# Shaping a minibinder against an isochorismatase-like protein

The target is the isochorismatase-like domain-containing protein from *Desulfotomaculum copahuensis*.

Target sequence: MLKDNLGDVSRPGIGQQAAVILPRLQWLLASARDRGWRVIYACDSFFPEDFIFRGRMKAHALRGTSGAGIIDDLRPQPGDLVLEKRLFSAFARTDLDLTLRYKGIEEVGVTGISTPYCVLLTALDAVGNGFRAVILEDCCAAHKEEVHRATLDIYRQNPLYPLLRVIKAEDFLAENR

Starting minibinder sequence: MTLEELKKMTLEEQKKAFKETLEQMERDFAAGNANLPAGFDMLDNLNYFNDEAGYDETLSEHLKRAYKLIQEELARRRQ

Here is the predicted structure of the unmutated complex.
């Protein structure tokens, strides 16, 4: 979650939806680190000329700007991995697949924003690259709660199960203890 | 209180239920008995019903109070 993503919890939009999930995401990351899990930040790092900004979406998360910075409440810790991405999926034109293989990782929990774009595409790409993927539904957000729910409802009962799952963060922590 | 229980309530009943739950959480957190998963669920429920109501002023205030309470507890736990 980047500084350009966060807004007031009471003002409609992606910034508000991001703020609502932030406390659970903070707790999840602390819990993951306590278990010795790998925490990976796949950060949007766009350029003003990027094609996605030619539509309605305003330029944001621009490489080298403060808006592309990880928010202080989620500051990476020693041993965490940080990668920059210019596409929706964290796997698209990055070395994430090689990094996960080097570390012997077989399953990834996917969080963040936005549910129908970066989250979904990263989860599907994880399966396509031979990793089990878990979308942590209560640690993801879209610009509207309805859009978030609609996206995930398609995948709750999916043909890839159990390689692709949609579950709550607390349940994921419980099964991997 | 579950999402399904809240769905059966009117908006005014929801406002009252959230107010009472939030006040109890504030007492519990002050007493050192913070239940963070329940707090996260309350944020999710407040967000859901505030969106359904078209951003009601009272539900928005409850959301801000709950958010602040939970963020303060997370900050305390980092020390």
């Amino acid at each position: 979650m980047l500084k350009d993503n966060l807004g007031d919890v009471s003002r409609p939009g992606i910034g508000q939806q991001a703020a609502v999930i932030l406390p659970r995401l903070q707790w999840l990351l602390a819990s993951a680190r306590d278990r010795g899990w790998r925490v990976i930040y796949a950060c949007d790092s766009f350029f003003p000329e990027d094609f996605i900004f030619r539509g309605r979406m305003k330029a944001h998360a621009l490489r080298g700007t403060s808006g592309a910075g990880i928010i202080d409440d989620l500051r990476p810790q020693p041993g965490d991995l940080v990668l920059e991405k210019r596409l929706f999926s964290a796997f698209a034109r990055t070395d994430l697949d090689l990094t996960l293989r080097y570390k012997g990782i077989e399953e990834v929990g996917v969080t963040g924003i936005s549910t129908p774009y970066c989250v979904l595409l990263t989860a599907l790409d994880a399966v396509g690259n031979g990793f089990r993927a878990v979308i942590l539904e209560d640690c993801c957000a879209a610009h509207k709660e309805e859009v978030h729910r609609a996206t995930l409802d398609i995948y709750r009962q999916n043909p890839l199960y159990p390689l692709l799952r949609v579950i709550k963060a607390e349940d994921f922590l419980a099964e991997n203890r | 209180m579950t999402l399904e229980e809240l769905k059966k309530m009117t908006l005014e009943e929801q406002k009252k239920a959230f107010k009472e739950t939030l006040e109890q959480m504030e007492r519990d957190f002050a007493a050192g008995n913070a239940n963070l998963p329940a707090g996260f669920d309350m944020l999710d429920n407040l967000n859901y019903f505030n969106d359904e109501a078209g951003y009601d002023e009272t539900l928005s205030e409850h959301l801000k109070r709950a958010y602040k309470l939970i963020q303060e507890e997370l900050a305390r736990r980092r020390q």

All structures and binding outcomes here are computed predictions that only experiments could confirm.

## Helices 3 and 4 and the loop between them

The first candidate carries L36Y, at a helix 3 leucine with no steady target contact. It ranks far worse than the starting design, our initial reference. The complex cannot be modelled confidently, so contacts offer no explanation.

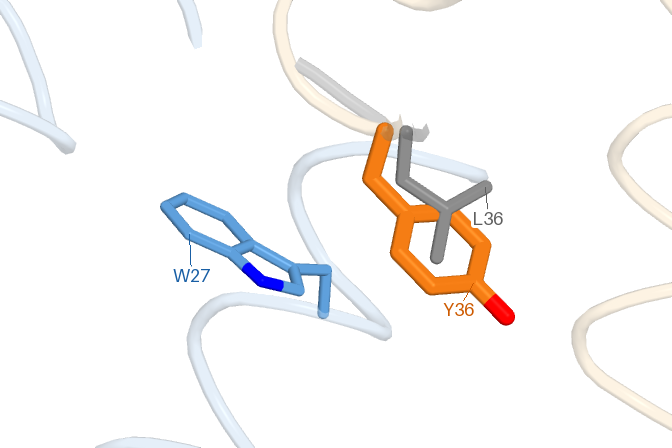
L36Y near target Trp27, with the old side chain gray, the new one orange and target residues blue. In every panel, a dashed line is a polar contact in that particular model; the description keeps to bonds found in a majority of the models.

In helix 4, L63Q replaces a leucine resting against target Val9. This candidate ranks worse. Its placement is uncertain, but a polar amide plausibly makes a poorer partner for valine.

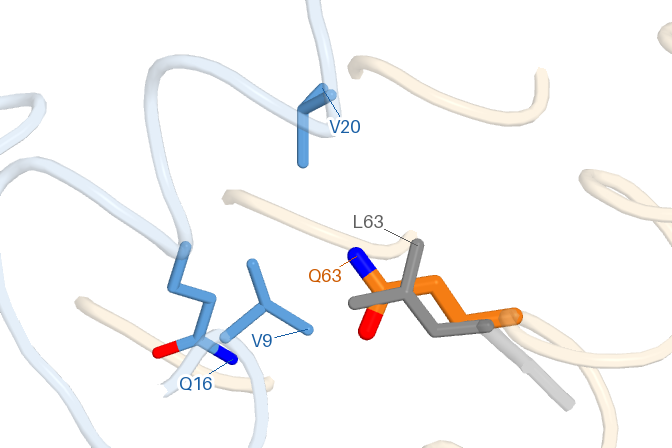
L63Q with target Val9, Gln16 and Val20.

E52K reverses the charge of a helix 3 glutamate that has no regular partner on the target. The ranking hardly moves. Lysine finds no partner either, which probably explains the indifference.

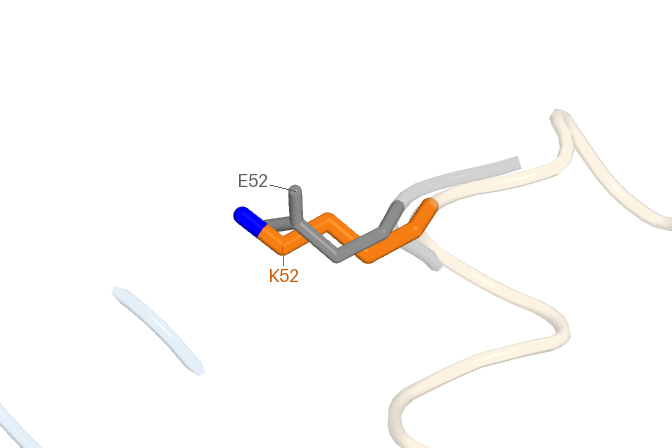
E52K, with no target residue near enough to draw.

Y55F/Y67W/Q71T alters the loop and helix 4. In the loop, Tyr55 touches target Pro12 and hydrogen-bonds to Gln16; binder Tyr67 covers target Val9, Ala19 and Pro23, and binder Gln71 hydrogen-bonds to target Gln26. The combination ranks worse, with no reliable binding geometry. Lost hydrogen bonds or the bulk of tryptophan could be responsible.

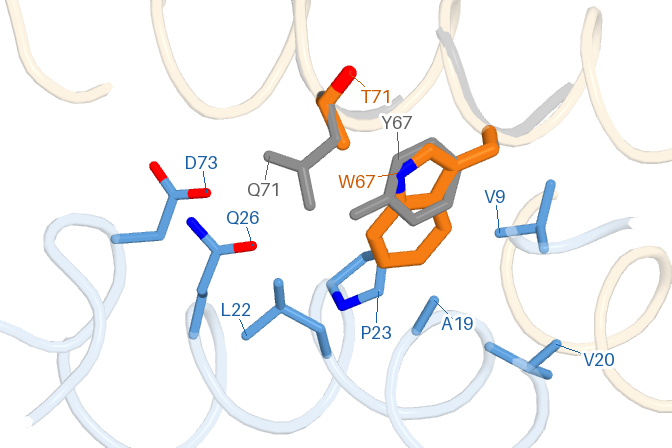
Y67W and Q71T overlaid on the reference pose, with target residues including Ala19, Pro23 and Gln26.

Next comes P37K/F40E/L74Y. Binder Pro37 only grazes target Glu170, Phe40 lies across target Pro23, Arg24 and Trp27, and Leu74 meets target Pro23 and Gln26. The candidate ranks far worse, leaving the starting design as the reference. No dependable pose emerges. Putting a carboxylate on the largely nonpolar surface beneath Phe40 looks costly, although the other replacements may share the blame.

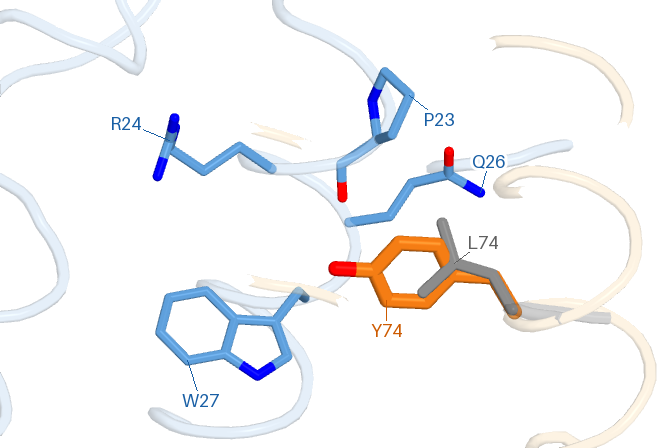
L74Y overlaid on the reference pose, beside target Pro23, Arg24, Gln26 and Trp27.

L3F/P37M/Y55N changes Leu3 in helix 1, which has no steady contact, along with the proline near target Glu170 and the tyrosine on target Pro12 and Gln16. It ranks better and becomes the reference. Met37 now lies against target Trp27 and Glu170. Asn55 keeps the Pro12 contact, but the hydrogen bonds to Gln16 from binder positions 55 and 47 disappear. Flexible, nonpolar methionine reaching the tryptophan ring may outweigh those losses, though its contribution is not isolated.

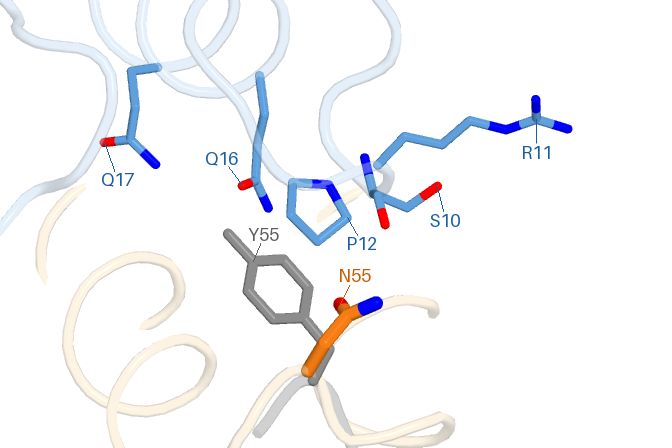
Y55N with target Ser10, Arg11, Pro12, Gln16 and Gln17.

## Helix 3 and the surface around target Arg24

M42F replaces a helix 3 methionine that makes no lasting target contact. The candidate ranks about level with the reference and is set aside. Phe42 also stays off the target. Binder Leu43 gains a contact with target Val20, and Asn55 a hydrogen bond to the target's Ser10 backbone, without evident benefit.

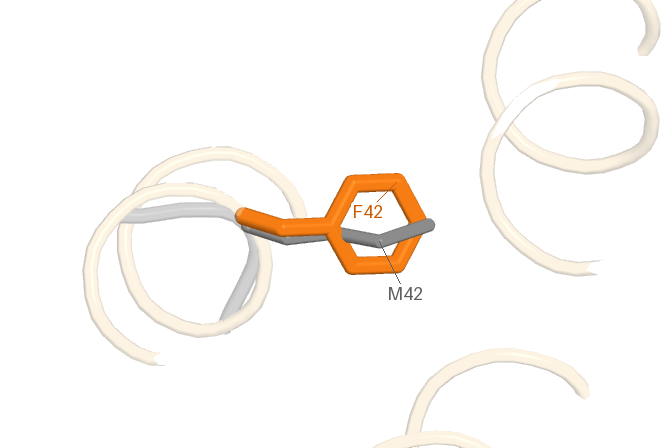
M42F, with no target residue within drawing range.

M37E puts an acid in place of the methionine touching target Trp27 and Glu170. The result ranks worse. Glu37 forms a salt bridge with target Arg24, but gives up Trp27 and sits close to the negative Glu170. Lost packing and charge repulsion probably cost more than the bridge returns.

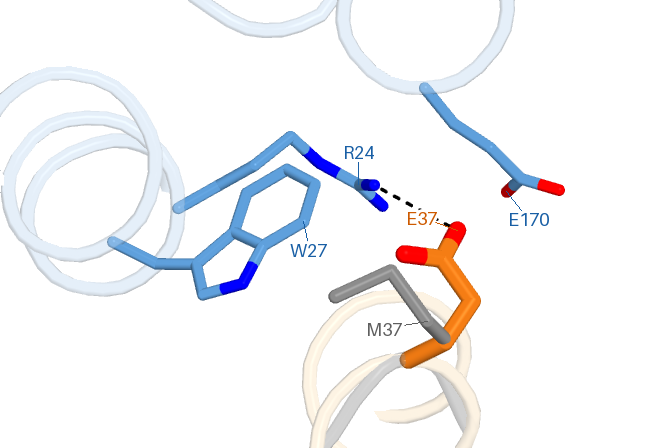
M37E among target Arg24, Trp27 and Glu170.

In M42F/D44Q/N45D, only Asp44 starts with a steady partner, through a salt bridge to target Arg24. This candidate ranks better, and all three replacements enter the reference. Gln44 hydrogen-bonds to Arg24 and the backbone of target Asp138, and both it and binder Leu43 touch target Val20. Phe42 and Asp45 stay out of contact. Since M42F alone is neutral, the longer reach of glutamine is an attractive explanation, but N45D or a combined effect cannot be excluded.

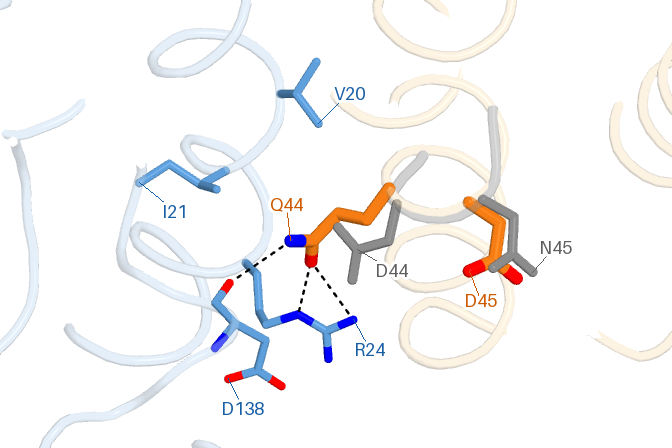
D44Q and N45D with target Val20, Ile21, Arg24 and Asp138.

## The target's acidic flanks

Q44E/Y48D/Q71M changes that glutamine, with its links to target Val20, Arg24 and Asp138. It also replaces binder Tyr48, which leans on target Glu145 and Arg149, and Gln71, the partner of target Gln26. Together they rank worse. Glu44 makes a salt bridge to Arg24 but loses the other contacts, while Asp48 brings negative charge beside Glu145. Met71 trades its hydrogen bond for contact with target Leu22, Pro23 and Asp73. Any of these could contribute to the decline.

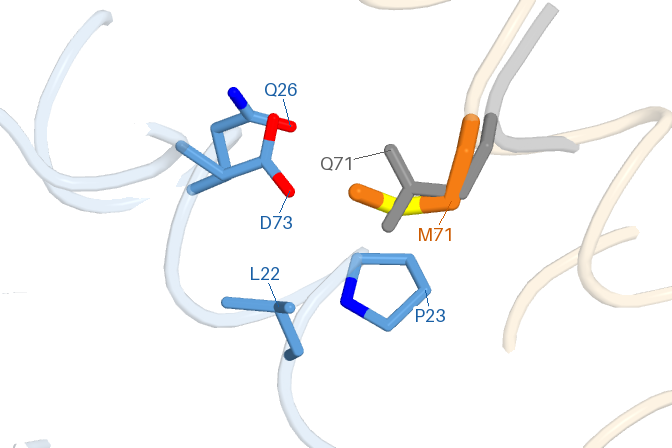
Q71M with target Leu22, Pro23, Gln26 and Asp73.

D51H/Y67M/Q71R replaces helix 3's Asp51, which hydrogen-bonds to the backbone of target Glu145, plus Tyr67 over target Val9, Ala19 and Pro23, and Gln71 at target Gln26. It ranks worse than the reference. His51 touches target Lys144 and Glu145 and hydrogen-bonds to Glu146, Met67 meets target Ala19 and Val20, and Arg71 forms a salt bridge with target Asp73. These gains may fail to repay the loss of the aromatic ring and the original hydrogen bonds.

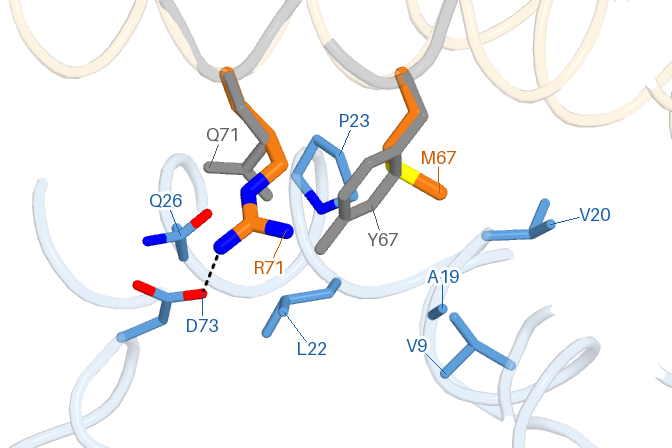
Y67M and Q71R with target residues including Ala19, Val20, Gln26 and Asp73.

## The binder's periphery

H62Y exchanges a helix 4 histidine that has no consistent target partner. The ranking is essentially unchanged, and the reference stays. Tyrosine is equally unengaged, suggesting that this position contributes little directly.

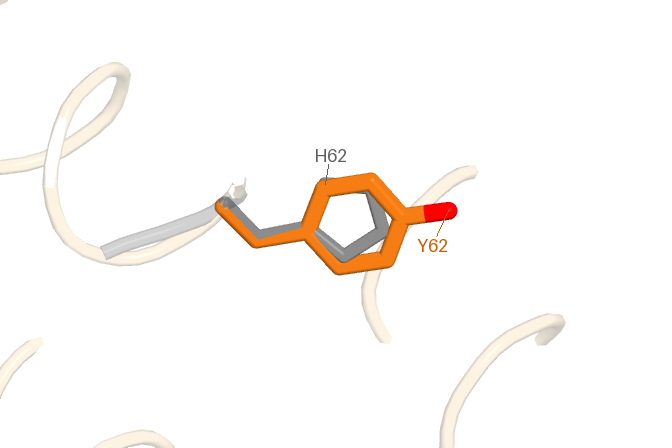
H62Y, with no target residue close enough to show.

In helix 2, M25R puts a charge at another position without steady contact. This candidate also ranks about the same and is not kept. Arg25 remains off the interface, and new contacts from binder Leu63 to target Gln16 and Val20 bring no apparent advantage.

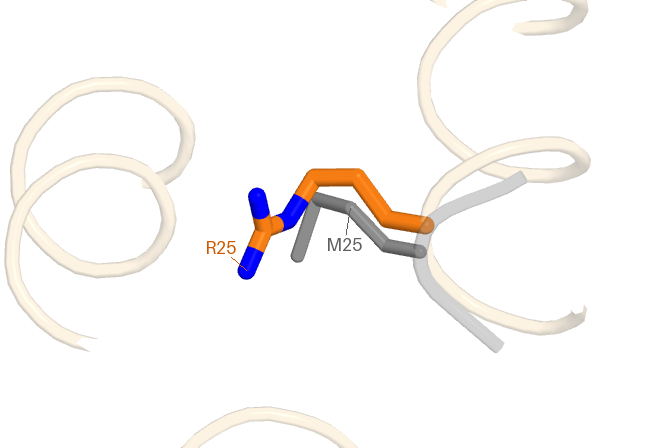
M25R, with no target residue near enough to include.

## The surface around target Pro23

F40E/L43A/K64E replaces Phe40 on target Pro23, Arg24 and Trp27, Leu43 on target Val20 and Pro23, and Lys64, which touches target Val9 and hydrogen-bonds to Ser10. The candidate ranks far worse and cannot be placed with confidence. Stripping two hydrophobic side chains from the same target helix is a likely cause. Both candidates containing F40E fare very badly, although neither tests it alone.

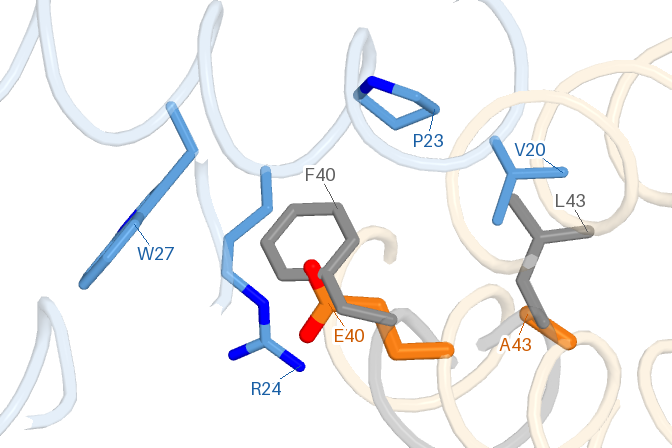
F40E and L43A overlaid on the reference pose, with target Val20, Pro23, Arg24 and Trp27.

Q71Y changes just the helix 4 glutamine that hydrogen-bonds to target Gln26. It ranks better and takes over as the reference. Tyr71 preserves a hydrogen bond to Gln26 and adds contact with target Pro23. Binder Tyr67 shifts from Pro23 to target Val20, hydrogen-bonding to its backbone, while binder Glu52 ends up near the like-charged target Glu146. Tyrosine probably suits position 71 by offering both a ring for proline and a polar tip for glutamine; the earlier methionine supplies packing without that hydrogen bond.

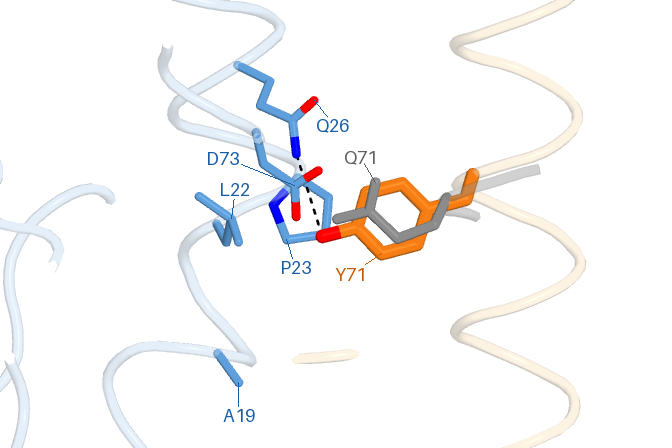
Q71Y with target Ala19, Leu22, Pro23, Gln26 and Asp73.

## The interface as a whole

The best design is this last reference, L3F/P37M/M42F/D44Q/N45D/Y55N/Q71Y. It ranks far better than the start, and its interface is predicted with confidence.

Final sequence: MTFEELKKMTLEEQKKAFKETLEQMERDFAAGNANLMAGFDFLQDLNYFNDEAGNDETLSEHLKRAYKLIYEELARRRQ

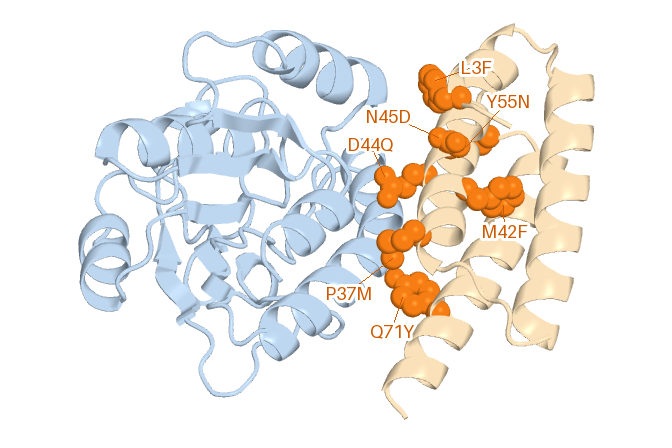
The final complex, with the target pale blue, the binder pale orange and side chains that differ from the start as orange spheres.

The predictions favor a binder that covers the target's helical stretch from Gln16 to Trp27 with hydrophobic side chains edged by hydrogen bonds. On helix 3, that means methionine at 37 against Trp27, an aromatic ring at 40 across Pro23, Arg24 and Trp27, and leucine at 43 on Val20 and Pro23. Binder Asp41 supplies the salt bridge to target Arg24, while neutral amides at 44 and 47 touch Val20 and hydrogen-bond to Arg24 and to Gln16 and Gln17, respectively.

On helix 4, the favored arrangement has Tyr67 bonded to the backbone of target Ala19 and Val20, Tyr71 spanning target Pro23 and Gln26, and aliphatic Ile70 and Leu74 against that same proline. Binder Tyr48 and Phe3 add aromatic contacts with target Glu145 and Arg149, respectively.

The predictions argue against tyrosine at 36, glutamine at 63 and glutamate at 37. With less certainty, because the replacements come in groups, they also disfavor acids at 40 and 48 and a small side chain at 43. A new salt bridge appears to be a poor trade here when it sacrifices packing or places an acid beside one of the target's own.